Student: The target is a DUF2971 domain-containing protein, with this sequence: MEVMLSIKPTMLYRTMDFSRFVQIFENEELYFVNPSVWDDPYEERIKHSKNHALFAQCWCQLGISDAMWRIYSQNGMGVRISTTKEKLESALKSLAKEKNYKYRVRKVVYKSQKKFEIEAAKIAKELSQDFNIHRAVDMLYLKRDAFRHESEWRATLFFPNEKDIGGAKAIKLPIDPHSFIDRILLDPRAPDELVDAFKFYFKNKVKFRGEVVRSQLYKAPRQLKVEYDDISIEDL

The starting minibinder has this sequence: SKKKMDKIFDKLVKVIIIYQDDPDKAIKILEDLKKNPDLSPKLKKKIDSLIEYLKKGQDPEFQKALVINIYNVWKEFEKKKQ

The two are predicted to dock like this:
């Protein structure tokens, strides 16, 4: 029996406010920031001289998440985009040819507080004995179990040679939004007027060929009838 | 013309991008847009409303109203180009 390999791509999702989403289409780029600007101080659990050479962007593996809307779309105006690991890696690879950085797109590993501290201490000891930026980047892929609900994938880029940073505090990754973005969802709480306004923008300015819809996560179901049911899981 | 329309829309989109970070610059963009002689008094009045939304700060209801009304201004301009 010949085994057919699955070619199902690894889907990655990112929820953001409306302004940042519009910026992606208008500027045709993604932003990678230094983790030092993030709220969780454990992102810099190990202090070393190359922290400024590391840049990252966070994605989620979960395609349906009430929590992501509540965290990243608090005002009800957020947008979720989808892409694939492969598309993100392709964009990173293309820019790396010009900018001399290394990159990684990997799942975050979640540890108990105790196991996290043990692994962090091990990494810190190794870096003290023989500094290796690839090993320093490994710390960006460890988080405490309290954050497991994020189901995070992290894209990092890092500069082995500091001169290639050029003083940048963020790295702009060029993308073609029309080929990079697979689907666009609007916040399930967005009022009809905002949905109409947003669709008008996509019809007349962006001309995005994919579907732009409001998430139906909170849509009231039609009542079930004895004879048939028209609720669909893909509408979520 | 199409090029003139693109410039007007680009200014409105710029407001969407920056209004949270730099509301004063967003207001200046809208004030400059009001100087366009092709805008009707009705459209200028709508731009005044956008400026007032920006002056009301970061209240989410006013932010939603700002975005909705930027696109409504743009829709009105599109009707006039035939």
């Amino acid at each position: 029996m010949e085994v057919m390999l699955s070619i199902k791509p690894t889907m990655l999702y990112r929820t953001m406010d409306f302004s940042r989403f519009v910026q992606i289409f208008e500027n045709e780029e993604l932003y990678f920031v230094n983790p030092s600007v993030w709220d969780d101080p454990y992102e810099e659990r190990i202090k070393h001289s190359k922290n400024h050479a590391l840049f990252a962007q966070c994605w989620c593996q979960l395609g349906i998440s009430d929590a992501m809307w509540r965290i990243y779309s608090q005002n009800g105006m957020g947008v979720r985009i989808s892409t694939t690991k492969e598309k993100l890696e392709s964009a990173l690879k293309s820019l790396a040819k010009e900018k001399n950085y290394k990159y990684r797109v990997r799942k975050v590993v979640y540890k108990s507080q105790k196991k996290f501290e043990i692994e962090a201490a091990k990494i810190a000891k190794e870096l003290s004995q023989d500094f290796n930026i690839h090993r320093a980047v490994d710390m960006l892929y460890l988080k405490r179990d309290a954050f497991r609900h994020e189901s995070e994938w992290r894209a990092t880029l890092f500069f082995p040679n500091e001169k290639d940073i050029g003083g940048a505090k963020a790295i702009k990754l060029p993308i073609d939004p029309h080929s990079f973005i697979d689907r666009i969802l609007l916040d399930p709480r967005a009022p009809d007027e905002l949905v109409d306004a947003f669709k008008f923008y996509f019809k007349n300015k962006v001309k995005f060929r994919g579907e732009v819809v409001r998430s139906q996560l909170y849509k009231a179901p039609r009542q079930l009838k004895v004879e048939y049911d028209d609720i669909s899981i893909e509408d979520l | 013309s199409k090029k003139k329309m693109d410039k007007i829309f680009d200014k409105l989109v710029k407001v969407i991008i920056i209004y949270q970070d730099d509301p004063d610059k967003a207001i200046k963009i809208l004030e400059d847009l009001k100087k366009n002689p092709d805008l009707s008094p009705k459209l200028k009045k709508k731009i005044d409303s956008l400026i007032e939304y920006l002056k009301k700060g970061q209240d989410p209801e006013f932010q939603k109203a700002l975005v909705i009304n930027i696109y409504n201004v743009w829709k009105e301009f599109e009707k006039k180009k035939q």

Every structure and binding outcome here is a computed prediction, and none is measured.

In the first trial, what is the binding consequence of changing binder aspartate 10 to asparagine and glutamine 20 to phenylalanine?

Tutor: Greatly reduced predicted binding. Binder Asp10 forms a salt bridge with target Lys205, and binder Gln20 hydrogen-bonds to target Ser19. The replacements remove a negative charge and swap a polar amide for an aromatic ring. The variant has no reliable placement on the target, and either change could be responsible. The starting design remains the incumbent, our best so far.

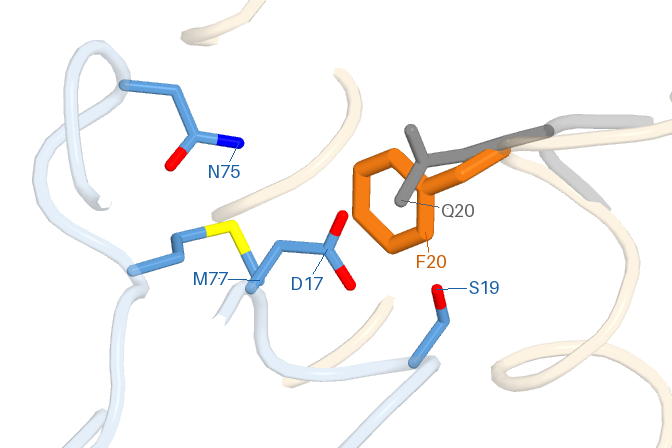
Binder glutamine 20 to phenylalanine, with the old side chain gray, the new one orange, and target Asp17, Ser19, Asn75 and Met77 blue. Throughout, dashed lines are the polar contacts of just the one model drawn; only those that persist from model to model count as bonds in the text.

Student: After changing tyrosine 19 to threonine and lysine 64 to leucine, how does the binder compare with the incumbent?

Tutor: It is predicted to bind worse, so neither replacement is kept. Binder Tyr19 only grazes target Ser19 and Met77, while binder Lys64 rests against target Met77 and Pro191. Both new side chains have less reach, but without a dependable model of the complex, the cause stays open.

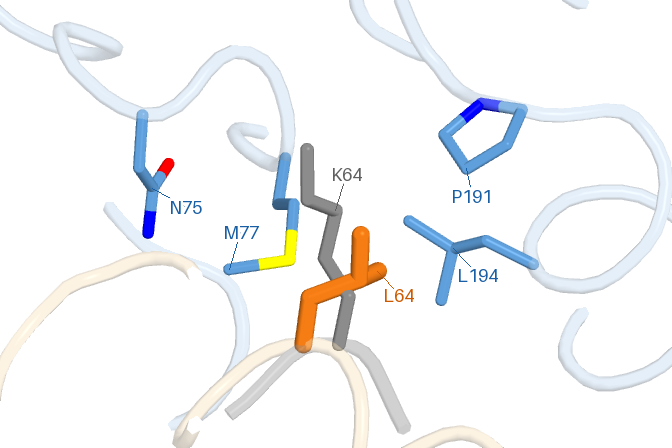
Binder lysine 64 to leucine, near target Asn75, Met77, Pro191 and Leu194.

Student: How does valine 13 to asparagine alter the interaction?

Tutor: The predicted interaction is greatly enhanced. Val13, in the binder's first helix, lies against target Glu26. Asn13 keeps that contact and adds hydrogen bonds to target Glu26 and Tyr201. An amide probably suits these polar partners better than valine's hydrocarbon does. Elsewhere, binder Tyr71 and Lys79 gain packing with target Phe198 and Phe200, respectively, while binder Phe9 loses its packing. This becomes the incumbent.

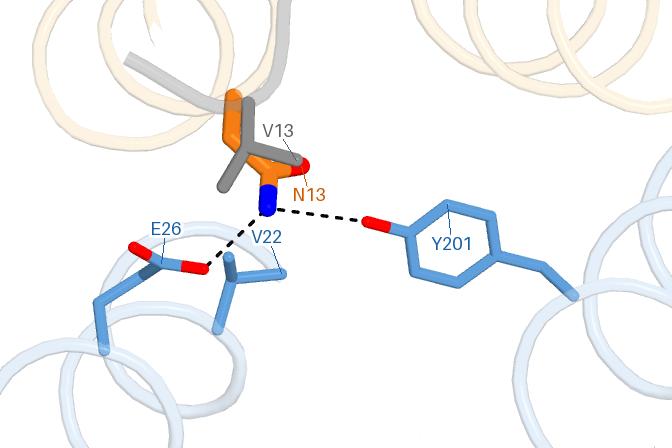
Binder valine 13 to asparagine, beside target Val22, Glu26 and Tyr201.

Student: What follows for binding from glutamine 63 to lysine with tyrosine 71 to glutamate?

Tutor: Much weaker predicted binding, and the incumbent stays. In the binder's fourth helix, Gln63 hydrogen-bonds to target Asn75, and Tyr71 nestles among target Phe18, Ala197, Phe198 and Tyr201. No convincing bound arrangement emerges for the variant. Burying a carboxylate in that hydrophobic patch is probably costly, though the lysine may also contribute.

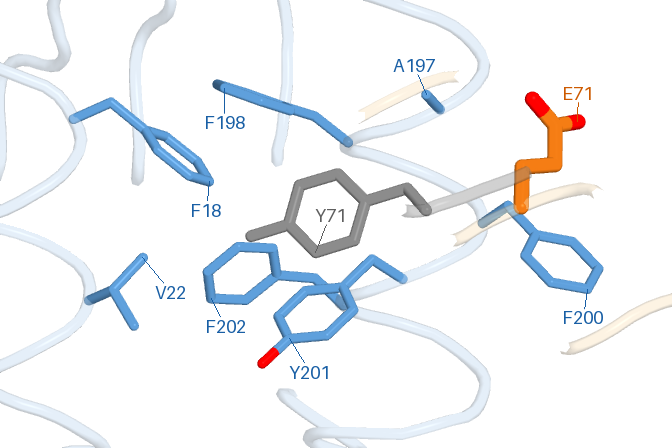
Binder tyrosine 71 to glutamate, among target residues including Phe18, Ala197, Phe198 and Tyr201.

Student: With isoleucine 17 to leucine, how does the binder compare?

Tutor: It is expected to bind far worse, and is set aside. Both side chains touch target Val22, Gln23 and Glu26, but this position's backbone hydrogen bond to target Arg20 disappears. So do binder Asp21's salt bridge to that arginine and binder Gln20's hydrogen bond to target Ser19. Leucine's different branching may nudge these polar pairs apart.

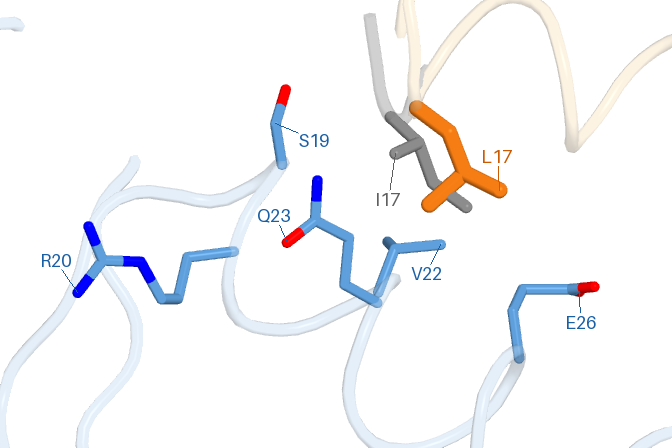
Binder isoleucine 17 to leucine, near target Arg20, Val22, Gln23 and Glu26.

Student: What does glutamine 63 to leucine do to the interaction?

Tutor: The modelled interaction is sharply diminished, so glutamine stays. Leucine's side chain cannot reproduce the hydrogen bond from binder Gln63 to target Asn75, and the binder's placement becomes uncertain. Since this replacement comes alone, it suggests that the polar amide matters here.

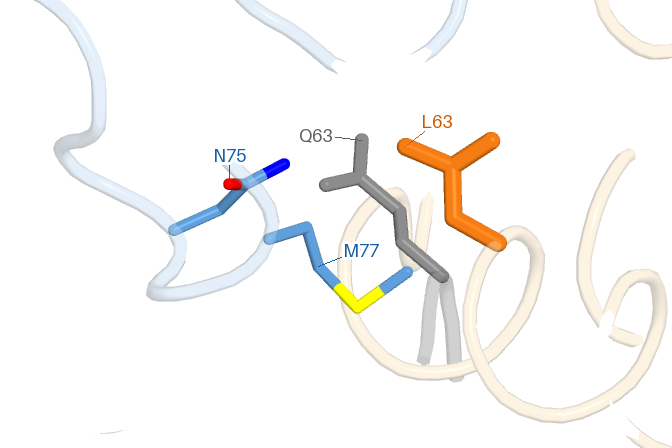
Binder glutamine 63 to leucine, beside target Asn75 and Met77.

Student: What is the consequence of isoleucine 16 to valine together with valine 67 to leucine?

Tutor: Enhanced predicted binding, and both join the incumbent. Binder Val16 retains isoleucine's packing against target Phe18 and Val22 and its backbone hydrogen bond to target Ser19. Binder Leu67 keeps target Phe18 but gives up Met77 and Leu194. Binder Asn72 gains a hydrogen bond to target Glu193, while binder Gln20 loses its bond to target Ser19. Shrinking one side chain and enlarging the other may improve the fit around target Phe18, but neither earns separate credit.

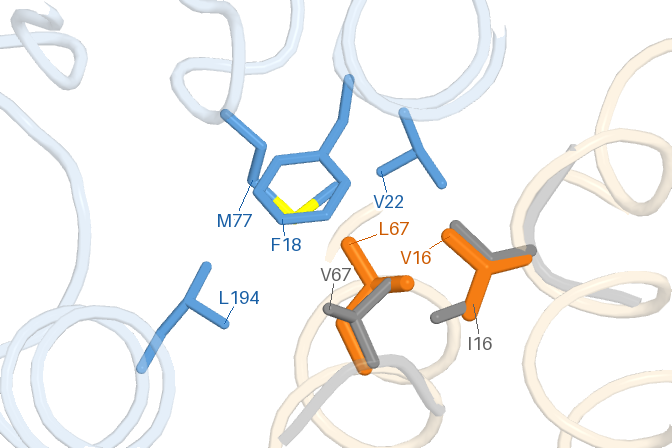
Binder isoleucine 16 to valine and valine 67 to leucine, with target Phe18, Val22, Met77 and Leu194.

Student: Following isoleucine 68 to leucine and tryptophan 74 to tyrosine, how does the binder fare?

Tutor: It is predicted to bind comparably, and the incumbent stands. Binder Leu68 meets target Glu193 and Leu194, as isoleucine does. Binder Tyr74 preserves tryptophan's contacts with target Phe200, Tyr201, Asn204 and Lys205, adding a hydrogen bond to that lysine's backbone, while binder Asn72 loses its bond to target Glu193. Similar chemistry seems to do a similar job.

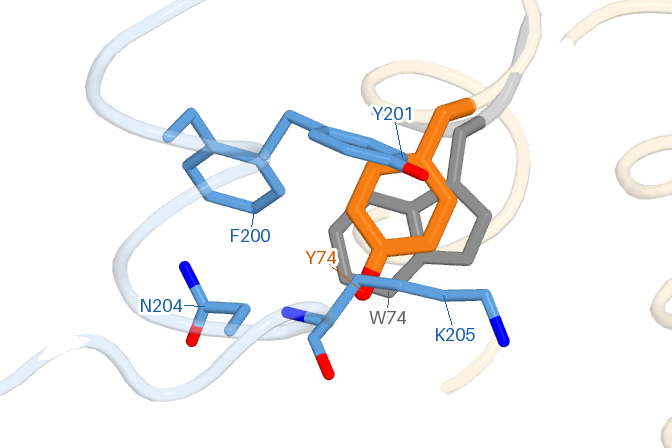
Binder tryptophan 74 to tyrosine, beside target Phe200, Tyr201, Asn204 and Lys205.

Student: How do isoleucine 17 to alanine and leucine 67 to aspartate affect the interaction?

Tutor: The computed interaction is greatly diminished, and the pair is dropped. Binder Ile17 covers target Val22, Gln23 and Glu26, and binder Leu67 touches target Phe18. The variant yields no trustworthy contacts. A charge against that phenylalanine is a plausible penalty, but this trial cannot separate it from the effect of alanine.

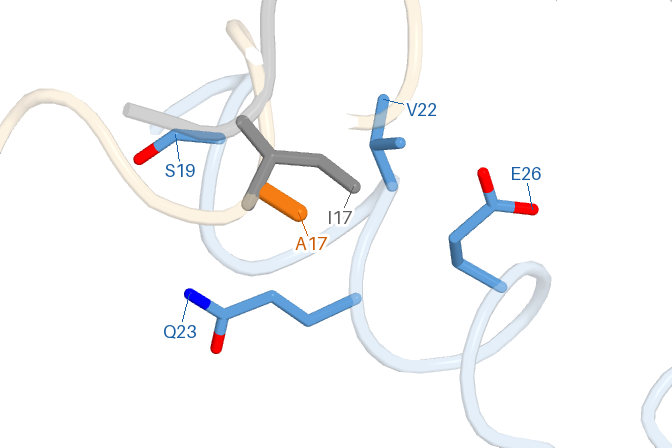
Binder isoleucine 17 to alanine, near target Ser19, Val22, Gln23 and Glu26.

Student: What do glutamine 20 to glycine and lysine 80 to arginine mean for binding?

Tutor: Essentially unaltered predicted binding, so neither is adopted. Binder Gln20 only brushes target Asp17, Ser19 and Asn75 in this incumbent, and glycine makes no lasting contact. Binder position 80 has no persistent partner with either side chain. There appears to be little to lose.

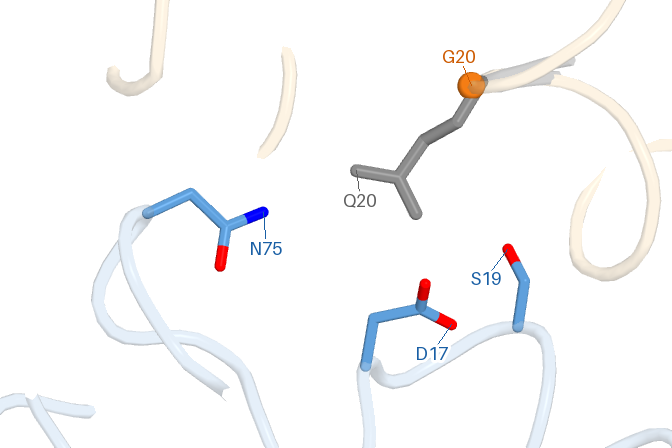
Binder glutamine 20 to glycine, near target Asp17, Ser19 and Asn75.

Student: After phenylalanine 9 to leucine and proline 60 to tyrosine, how does the binder compare?

Tutor: It binds far worse in the prediction, and the incumbent remains. Binder Phe9 leans on target Tyr201, whereas Leu9 merely skims target Lys205. Binder Tyr60 packs against target Asn75 and Met77, where proline only grazes the methionine. The binder shifts, and its Asn13 trades a hydrogen bond to target Glu26 for one to Tyr201. The extra local packing may come at the expense of the wider fit.

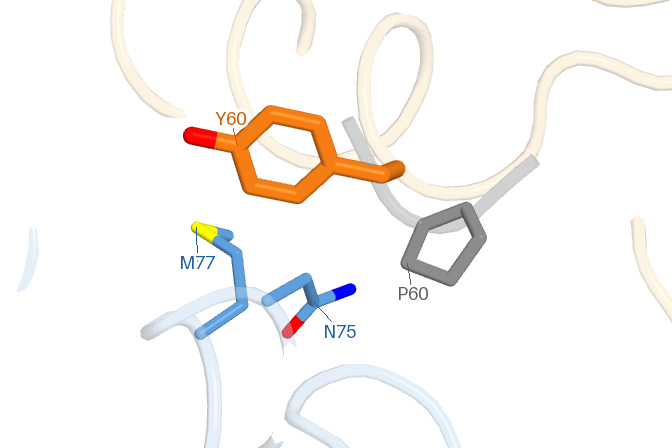
Binder proline 60 to tyrosine, near target Asn75 and Met77, with the old binder overlaid on the new pose.

Student: How do isoleucine 68 to leucine and lysine 75 to arginine alter the interaction?

Tutor: They leave the predicted interaction about the same and are not carried forward. Binder Leu68 again keeps target Glu193 and Leu194. Binder Arg75 retains lysine's contact with target Phe200 and also reaches Ala197. Binder Leu67 gains target Leu194, but binder Asn72 loses its hydrogen bond, so gains and losses may balance.

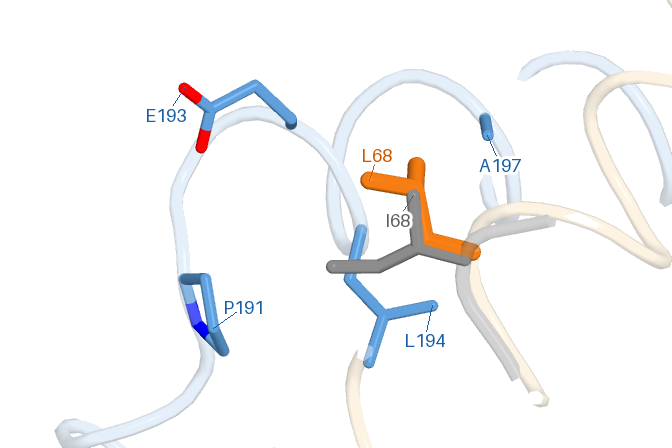
Binder isoleucine 68 to leucine, with target Pro191, Glu193, Leu194 and Ala197.

Student: What is the binding consequence of isoleucine 68 to lysine plus asparagine 72 to lysine?

Tutor: A large drop in predicted binding, so both are discarded. In the incumbent, Ile68 rests on target Glu193 and Leu194, and binder Asn72 hydrogen-bonds to that glutamate. Lysines might seem good partners for it, yet no credible complex results. Losing the branched hydrophobe, or crowding positive charges on neighbouring helical turns, could outweigh any attraction.

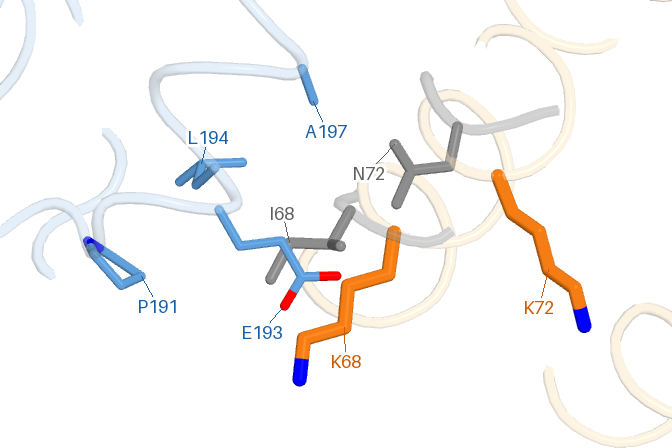
Binder isoleucine 68 to lysine and asparagine 72 to lysine, near target Pro191, Glu193, Leu194 and Ala197.

Student: How does a binder with valine 16 to serine and aspartate 21 to tryptophan compare?

Tutor: It is expected to bind far worse, leaving the incumbent in place. Serine offers little hydrophobic surface where binder Val16 meets target Phe18 and Val22, and tryptophan cannot form binder Asp21's salt bridge with target Arg20. The variant cannot be positioned with confidence, and either loss might explain that.

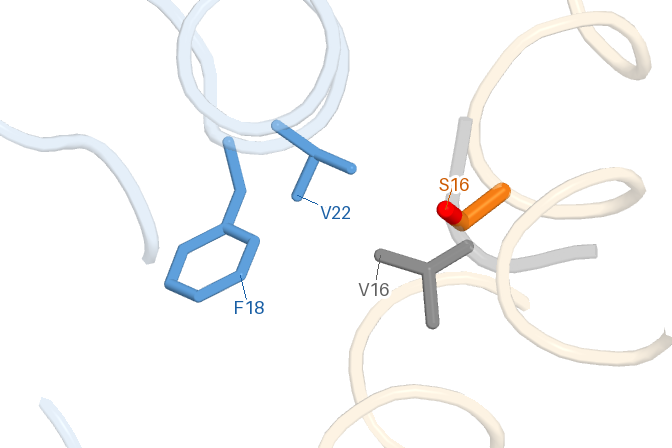
Binder valine 16 to serine, beside target Phe18 and Val22.

Student: What does lysine 79 to methionine do to the interaction?

Tutor: The modelled interaction is practically unchanged, and lysine stays. Either binder side chain lies against target Phe200, which suggests that this contact uses lysine's hydrocarbon stem and does not need its charge.

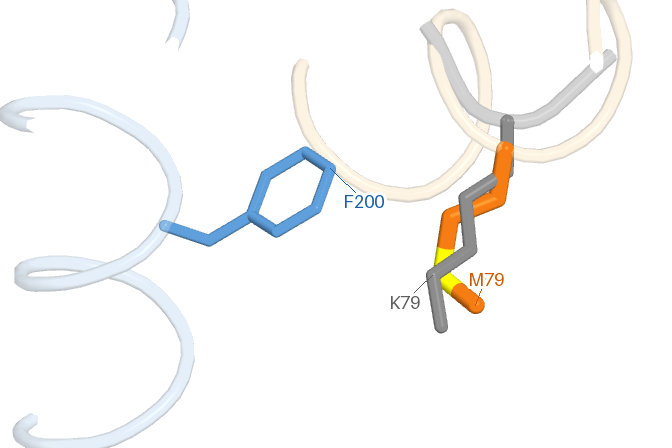
Binder lysine 79 to methionine, beside target Phe200.

Student: What follows from isoleucine 17 to alanine with isoleucine 70 to methionine?

Tutor: Stronger predicted binding, making this the incumbent. Binder Ile70 has no regular target contact, whereas the longer, flexible Met70 reaches target Phe200, Tyr201 and Lys205. Binder Ala17 keeps only target Glu26 as a packing partner, and its backbone hydrogen bond moves from target Arg20 to Gln23. The binder shifts, bringing its Phe9 onto target Phe200 and Lys205 and its Asp10 into a salt bridge with that lysine, while its Tyr71 leaves target Phe18. Alanine may make room as methionine adds packing, though their contributions are not separated.

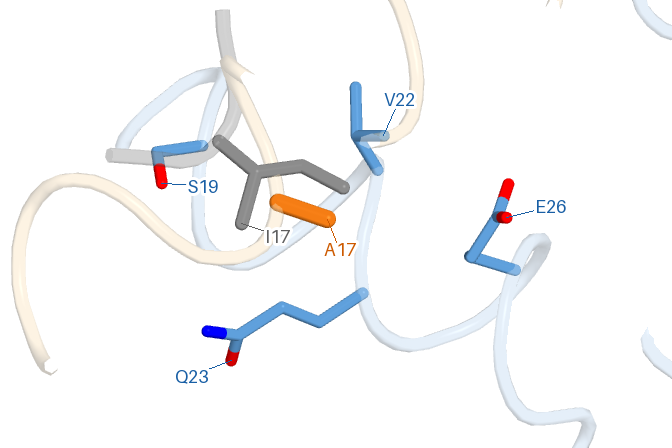
Binder isoleucine 17 to alanine, with target Ser19, Val22, Gln23 and Glu26.

Student: Following phenylalanine 62 to leucine, how does the binder compare?

Tutor: It is predicted to bind far worse, so phenylalanine stays. Neither side chain consistently touches the target, so direct contacts do not explain this. Elsewhere, binder Val16, Ala17 and Gln63 lose contacts with target Ser19, Glu26 and Asp17, respectively. The ring may support the binder's own fold.

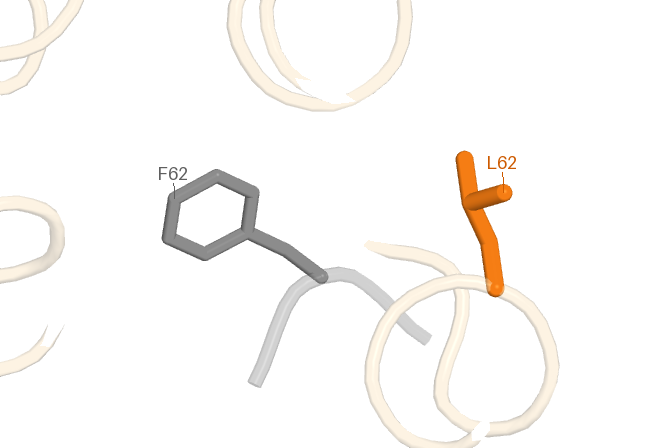
Binder phenylalanine 62 to leucine, with the old binder overlaid on the new pose and no target residue close enough to show.

Student: Which design is best overall?

Tutor: The incumbent carrying Asn13, Val16, Ala17, Leu67 and Met70, which is predicted to bind far better than the start. Its sequence is: SKKKMDKIFDKLNKVVAIYQDDPDKAIKILEDLKKNPDLSPKLKKKIDSLIEYLKKGQDPEFQKALLINMYNVWKEFEKKKQ

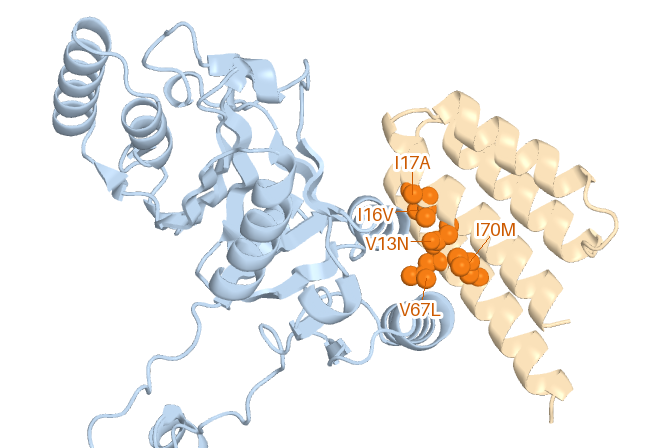
The final complex, with the target pale blue, the binder pale orange, and side chains that differ from the start as orange spheres.

Student: What does this target want from a binder?

Tutor: The predictions favor a hydrophobic centre with polar partners around it, presented by the binder's first and fourth helices. Aliphatic binder Val16 and Leu67 cover target Phe18, while binder Met70 and the aromatic Phe9, Tyr71 and Trp74 gather around target Phe200.

The clearest individual preferences include amides at binder positions 13 and 63. In the final model, Asn13 hydrogen-bonds to target Glu26 and Tyr201, and Gln63 to target Asp17 and the backbone of Phe18 and Ser19. Binder Asp10 and Asp21 pair with target Lys205 and Arg20, though neither is tested alone. Binder position 17 accepts alanine alongside Met70, and positions 20, 74, 75, 79 and 80 show some latitude, as does 68 for leucine.

The predictions disfavor leucine at binder positions 17, 62 and 63. Less certainly, because those replacements come in pairs, they argue against serine at 16 and charges at 67, 68 or 71, where the target offers mostly hydrophobic surface.